# Fitting a helical minibinder to a CDI immunity protein

The starting design is a 67-residue minibinder that lays its first helix across the target, a CDI immunity protein domain-containing protein from Laceyella.

Target sequence: MYNHKEQTYKIFYDDKEKKDFMKYYFWHIGDGYFIDALNNFKDKSGFGIECVGILFRDDFDEWEEYRCKEDEVSLIKDYPAAEEDTMGYLSFKDFYNCLIDHSKEYIKKYPEHEEEVCKLLREIKVSLDINT

Starting design: SLANYPVYIDEEIGLEEQIKSLKRERRYFKFLADQYKGDPELNKEVLEKVEEFKERIEELLEELKKQ

Co-folded model of the target and the binder:
Amino acid sequence: MYNHKEQTYKIFYDDKEKKDFMKYYFWHIGDGYFIDALNNFKDKSGFGIECVGILFRDDFDEWEEYRCKEDEVSLIKDYPAAEEDTMGYLSFKDFYNCLIDHSKEYIKKYPEHEEEVCKLLREIKVSLDINT
Amino acid sequence: SLANYPVYIDEEIGLEEQIKSLKRERRYFKFLADQYKGDPELNKEVLEKVEEFKERIEELLEELKKQ
């Protein structure tokens, strides 16, 4: 008999699943919230809509199990967006690389926002201590 | 409107499942606050609801420790 009551979240580890989450996440929040999300990430603040989100360690309460580390984010899809609460993790470096890729797609649609998005990406790079 | 949204749980399920359900609700409202950053009054109401869920969760966590 498997003891499933001891596991609060279903954790996904596969890099393909993490990339699929990031595609779904930006589709789910929509273009209207893209810059708002980047502004939150600049301050190490998470952003999500309904049951899908990206969280930093300080977005969790101190009693929460499976909190991400100080140098990573949590990728969260809670029931009913998934069959059960699910969580994955990305290092800040891998998370930032995803932000770059998705920002390129956003700028293709909205070239008038390129300067603002690039500024936010530079600020996020500093805030997450990437290559410094 | 959101001021009258009750903290609701199914008391027939186990205490650990009640806490898990409330944690989902609290996270849902935390995300809602992000969407309402442009509306300070609504944002404040949502954040107050987030605190109500936290208080309820903490009550149930204390109850769980007694078991």

All structures and binding effects described here are computed, and none has been measured.

On that helix, the binder's Phe31 rests against target strand residues including Phe47, Gly48, Gly53 and Leu55. Binder Arg24, Arg26 and Arg27 form salt bridges with acidic loop residues, while binder Lys23, along with Ile57 and Leu61 of the second helix, meets the target's Trp63. Each design is made from the best so far, called the baseline, and compared with it.

## The loop after the first helix and the target's strands

Variant K37N is predicted to preserve affinity. Binder Lys37, in the loop after the first helix, hydrogen-bonds to target Asn40, and asparagine keeps that bond, which suggests the charge is dispensable. The baseline is unchanged.

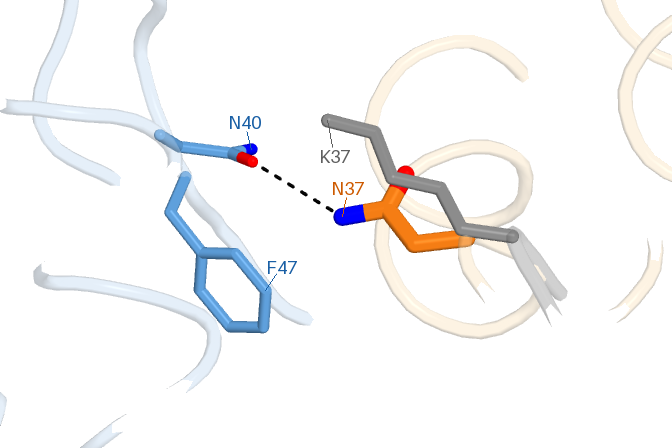
K37N near target Asn40 and Phe47, with the old side chain gray, the new one orange and target residues blue. The close-ups each come from a single predicted structure, whose polar contacts are dashed; some don't hold up in repeat predictions, and the text doesn't count them.

It would seem that F31H, K37S and L61V together leave predicted affinity far lower. The original residues meet the target's strands, Asn40 and Trp63, respectively. The variant cannot be placed reliably, so its contacts are unknown and no single change can be blamed. All are dropped.

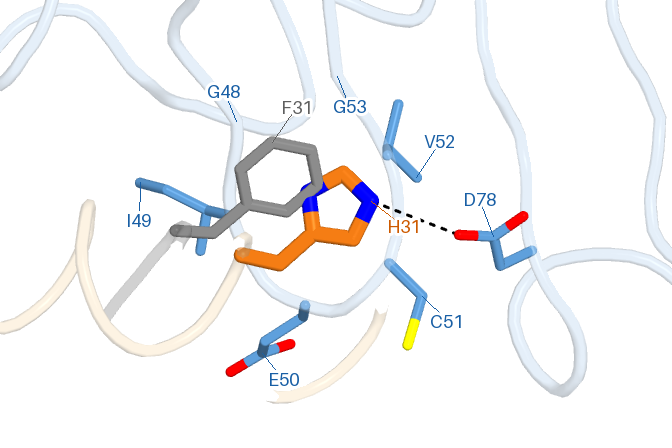
F31H beside the target stretch from Gly48 to Gly53.

## Around the target's Trp63 and Asp85

With K23V, binding to the target rises, per the model. Lysine and valine both lie against target Trp63 from the first helix, but with valine, binder Ile19 joins in. A compact nonpolar side chain probably suits the tryptophan ring better than a long, charged one. Although binder Lys20 loses its contacts with target Thr8 and Asp85, and binder Arg24 leaves target Tyr79, this design becomes the baseline.

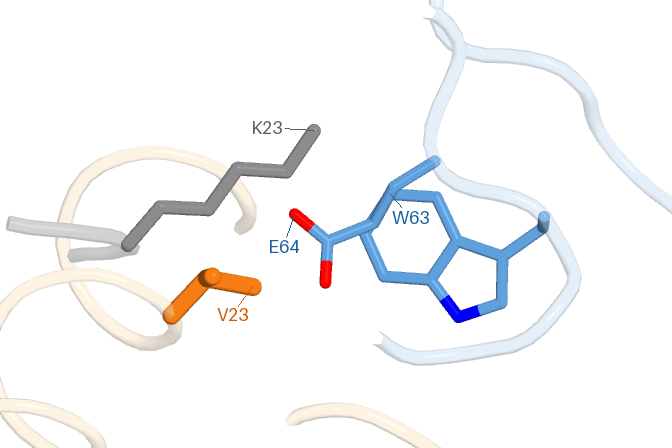
K23V beside target Trp63 and Glu64.

The computed outcome of R24K is a gain in binding. Either side chain forms a salt bridge from the first helix to target Asp85. The differences lie nearby, where binder Arg27 gains a bridge to target Glu64 and binder Phe31 reaches target Ile76. Lysine's smaller tip may let the helix settle more comfortably. Lys24 joins Val23 in the baseline.

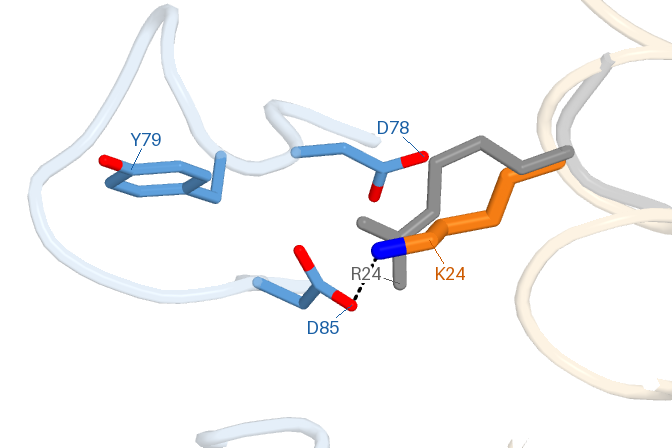
R24K among target Asp78, Tyr79 and Asp85.

## The rim near the target's N-terminus

By the model's reckoning, E16T binds about as well as the baseline. Binder Glu16, early in the first helix, leans on target Glu6, whereas threonine only grazes target Tyr2 and His4. That meeting of acidic side chains appears to be worth little. The baseline keeps Glu16.

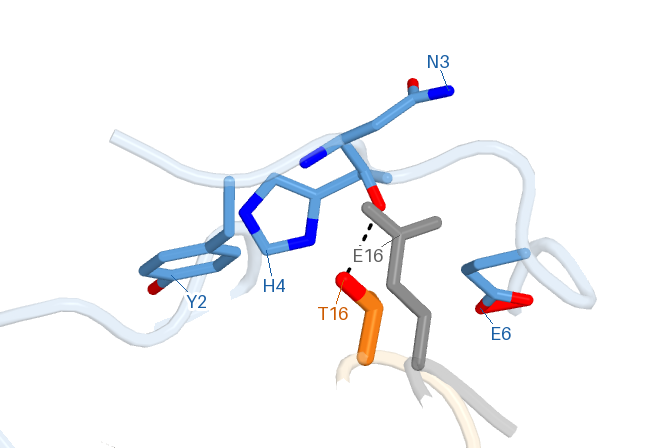
E16T near target Tyr2, His4 and Glu6.

Variant L15F comes out of the prediction as affinity-preserving. Neither side chain keeps a lasting hold on the target from this first-helix position, so the added ring has no evident partner. Binder Phe31 slips off target Ile76 at no apparent cost, and the change is not kept.

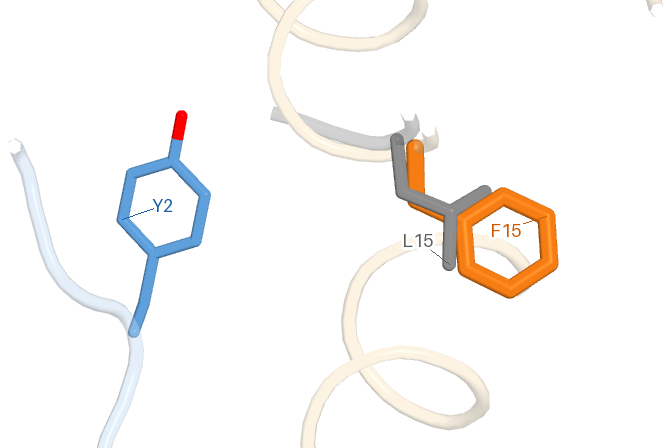
L15F with target Tyr2.

## Along the first helix

It would seem from the model that G14Y, R26H and R27F leave affinity much lower. Binder Gly14 sits in a loop with no regular partner, but Arg26 pairs with target Asp61, and Arg27 with target Glu64 and Asp78. No dependable bound structure emerges. Stripping positive charge from opposite these acids is a plausible cause, though the changes are not separated here. The baseline stands.

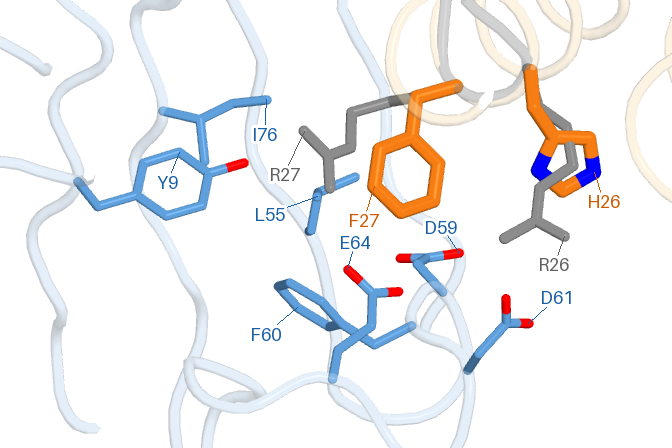
R27F and R26H, laid onto the earlier design's pose, near target Tyr9, Leu55, Asp61 and Glu64.

With E16I, F31I and Q35I, modelled binding drops steeply. In the baseline, binder Glu16 touches target Glu6, Phe31 covers the target's strands, and Gln35 lies against target Tyr33 and Ile49. Where the variant sits is uncertain. Branched isoleucine may be a poor substitute for a flat ring, but the other changes could contribute, and none is retained.

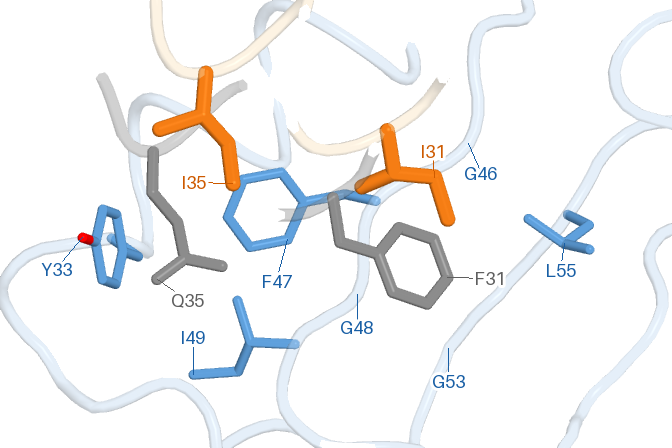
F31I and Q35I with target Tyr33, Phe47, Ile49 and Leu55.

The predicted outcome of E16R is no real change in binding. Reversing the charge near target Glu6 might look attractive, yet the binder's arginine gives up that contact and finds no stable replacement. As with threonine, the position seems tolerant, and Glu16 stays.

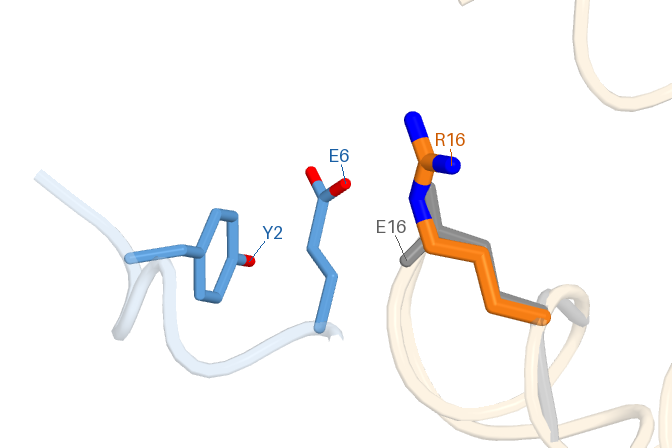
E16R near target Tyr2 and Glu6.

## The middle of the helix and the acidic loops

By the model's reckoning, Y28N is a weaker binder than the baseline. Binder Tyr28 lies against target Glu50, Cys51 and Asp78 and hydrogen-bonds to Asp78. Asparagine instead bonds to the backbone of target Cys51, which apparently cannot make up for the ring's surface and reach. Tyr28 remains.

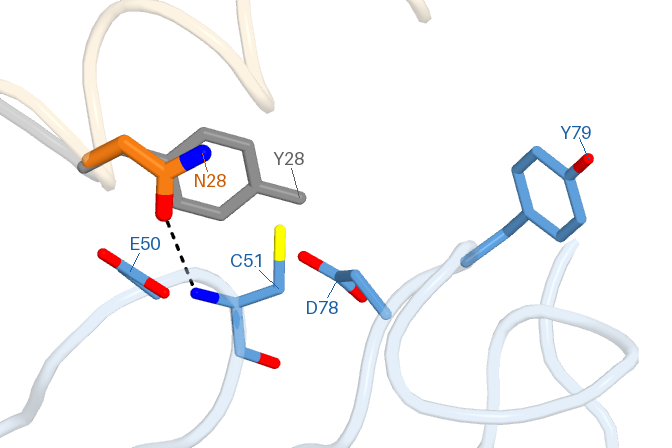
Y28N among target Glu50, Cys51, Asp78 and Tyr79.

Variant R26Y is predicted to lower affinity sharply. Tyrosine still touches target Asp61 and hydrogen-bonds to it, but arginine's salt bridge is gone. Binder Ile19 also leaves target Trp63, and binder Tyr28 loses target Cys51 and its bond to Asp78. New contacts elsewhere do not compensate, so the charge likely helps seat the whole helix. Arg26 is kept.

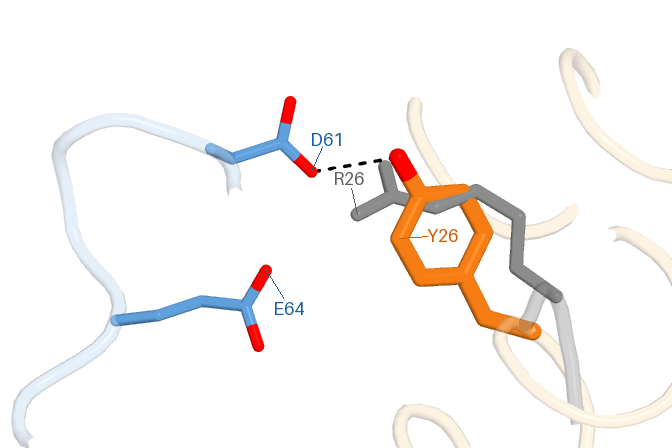
R26Y facing target Asp61 and Glu64.

It would seem that R27L, F31H and D34A leave computed affinity far lower. They remove the binder's arginine that pairs with target Glu64 and Asp78, its phenyl ring on the strands, and its aspartate that bonds to target Asn40. With no trustworthy placement for the variant, the loss cannot be divided among them. The baseline holds.

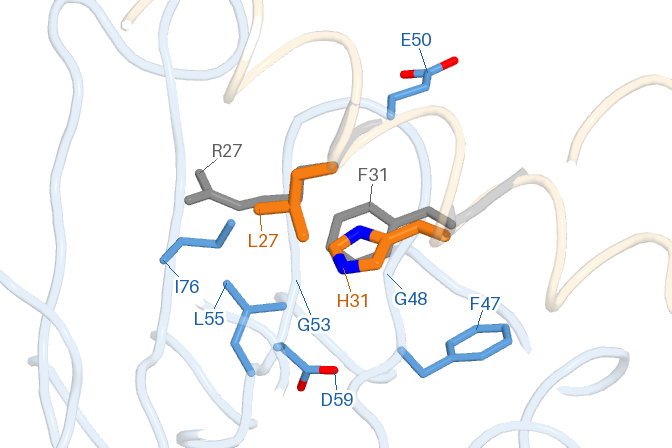
F31H and R27L, laid onto the earlier design's pose, near target Phe47, Gly53, Leu55 and Ile76.

With R27M alone, binding drops, per the model. Methionine preserves the binder's packing against target Leu55 and Ile76, but loses the hydrogen bond to target Tyr9 and the salt bridges to Glu64 and Asp78. Arginine seems to do double duty, packing with its stem and pairing with its tip, and methionine imitates only the stem. Arg27 stays.

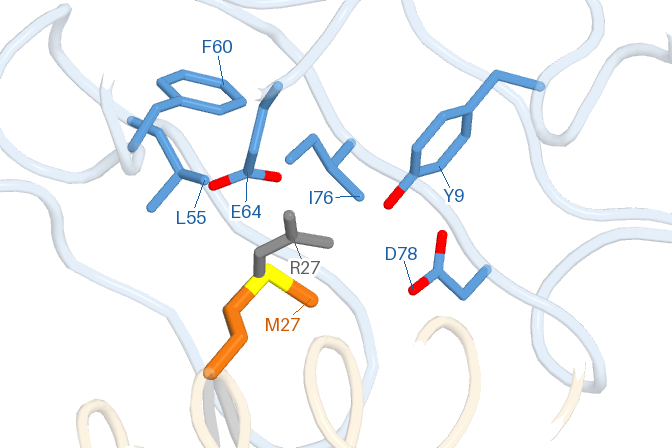
R27M among target Tyr9, Leu55, Glu64, Ile76 and Asp78.

## From the rim to the target's Asp85

The expected outcome of G14I is essentially unchanged binding. In the binder loop before the first helix, neither glycine nor isoleucine engages the target consistently. Extra nonpolar surface presumably offers little with nothing to bury it against, and the baseline keeps glycine.

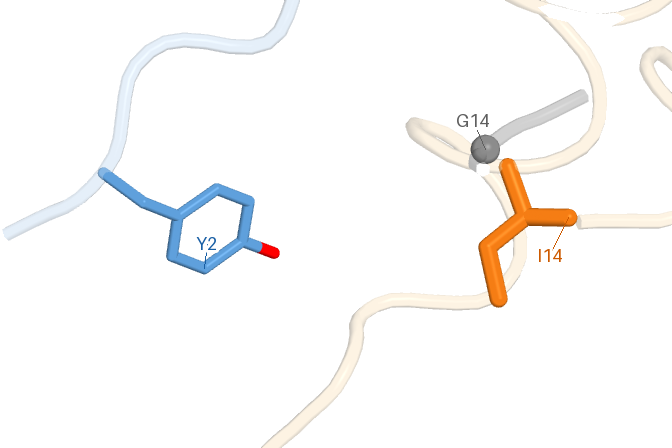
G14I with target Tyr2.

By the model's reckoning, K24N binds far more weakly than the baseline. Binder Lys24 forms a salt bridge with target Asp85, while the short, neutral asparagine merely brushes Asp85 and Tyr9. Binder Tyr28 also loses its bond to target Asp78. Since lysine and arginine both make the bridge, length and positive charge look like the requirement. Lys24 is retained.

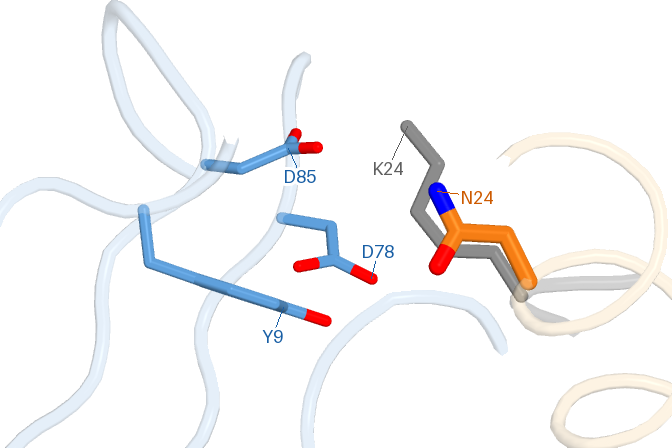
K24N near target Tyr9, Asp78 and Asp85.

The variant combining E17G, K20R and V46A is predicted to enhance affinity. On the binder's first helix, Glu17 only skims target His4 and glycine has no lasting contact, while Arg20, like the lysine before it, just grazes target Glu6 and Gln7. Binder position 46, on the second helix, has no regular partner either way, and binder Arg27 even loses its bridge to target Glu64. The contacts do not explain this gain. All three changes enter the baseline together.

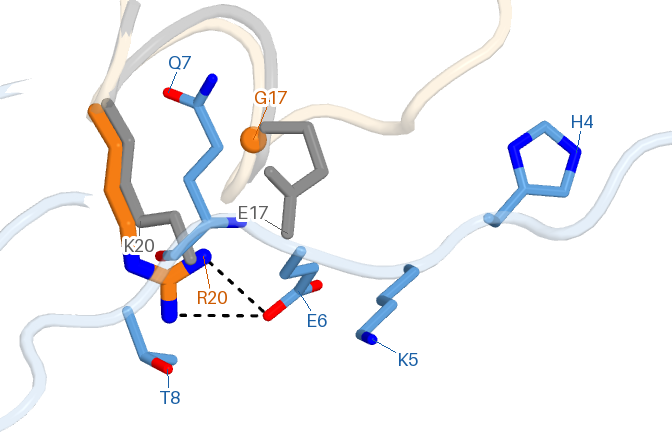
K20R and E17G beside the target stretch from His4 to Thr8.

## The strand face and its flanking loops

It would seem that F31H, Q35I and K37R leave modelled affinity much lower. Binder Ile35 still meets target Tyr33 and Ile49, and binder Arg37 still bonds to target Asn40. The histidine keeps target Gly48 and bonds to the backbone of Glu50, but gives up Phe47, Gly53 and Leu55. That makes F31H the likeliest cause, although it is not tested alone and binder Tyr28 also loses contacts. The design is set aside.

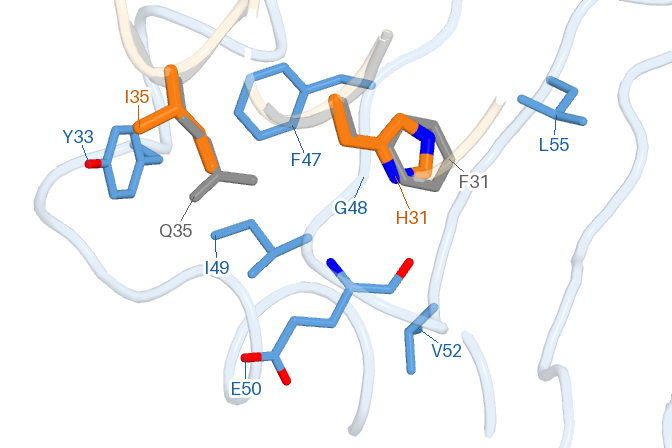
F31H and Q35I with target Tyr33, Phe47, Gly48, Ile49 and Glu50.

With E16D, K30L and F31V, predicted binding falls a long way. Binder Glu16 touches target Glu6 and has tolerated other replacements, and binder Lys30 hardly reaches target Ser45 and Gly46. Suspicion therefore falls on valine being too small to cover the strands as Phe31 does, but there is no reliable structure to confirm it. The baseline is unchanged.

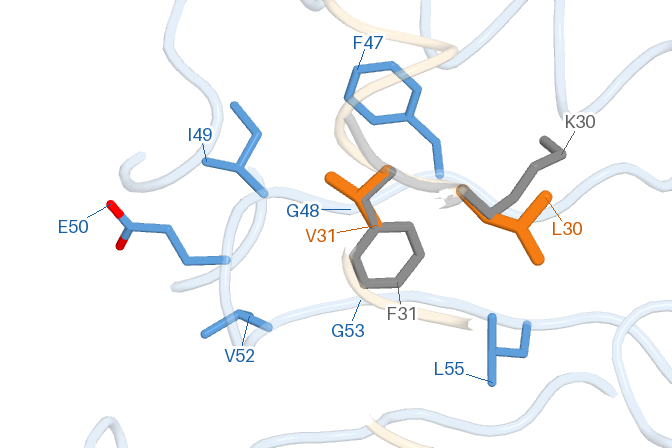
F31V and K30L, laid onto the earlier design's pose, near target Phe47, Gly48, Gly53 and Leu55.

The computed outcome of R20K, V23K and K24R is a large loss of binding. Each restores a starting residue. Binder Lys20 now rests on target Gln7, Lys23 keeps target Trp63 and adds a salt bridge to Glu64, and Arg24 still pairs with target Asp85. Binder Tyr28, however, loses target Cys51 and its bond to Asp78. The result agrees with the single changes at positions 23 and 24, and suggests that an added salt bridge need not improve the overall fit. None of these reversals is kept.

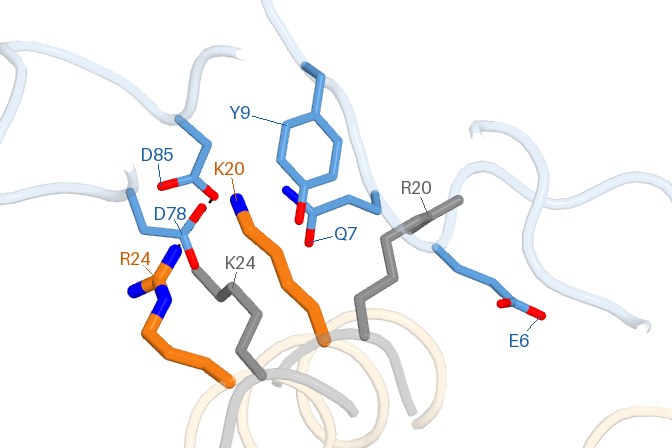
K24R and R20K near target Glu6, Gln7, Asp78 and Asp85.

## The whole interface

The best design of the series carries E17G, K20R, K23V, R24K and V46A. It is predicted to bind far better than the start, and its interface is modelled with confidence.

Final sequence: SLANYPVYIDEEIGLEGQIRSLVKERRYFKFLADQYKGDPELNKEALEKVEEFKERIEELLEELKKQ

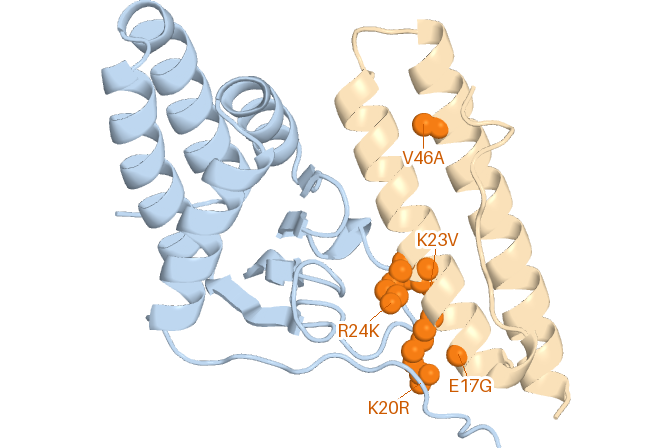
The final complex, with the target pale blue, the binder pale orange and side chains that differ from the start as orange spheres.

The predictions favor a helix with aromatic rings near the target's strands and positive charges facing its acidic loops. Binder Phe31 covers target Phe47, Gly48, Gly53 and Leu55, where the glycines plausibly leave room for a flat ring. Every design replacing it fares far worse, though always with other changes present. Beside it, binder position 28 prefers tyrosine to asparagine, lying on target Glu50 and Cys51 and bonding to Asp78.

For the loops, the favored binder residues are Lys24 opposite target Asp85, Arg26 opposite target Asp61 and Glu64, and Arg27 reaching target Asp78 and Tyr9. Target Trp63 is best served by nonpolar neighbours, here the binder's Val23 with Ile19 and Leu61. Farther along, binder Asp34 and Lys37 bond to target Asn40, with asparagine serving equally at 37, and binder Gln35 meets target Tyr33 and Ile49.

The single changes at binder positions 14, 15 and 16 make little predicted difference. What the predictions discourage is removing the charge at 24, 26 or 27, returning lysine to 23, or trading the rings at 28 and 31 for smaller or more polar side chains.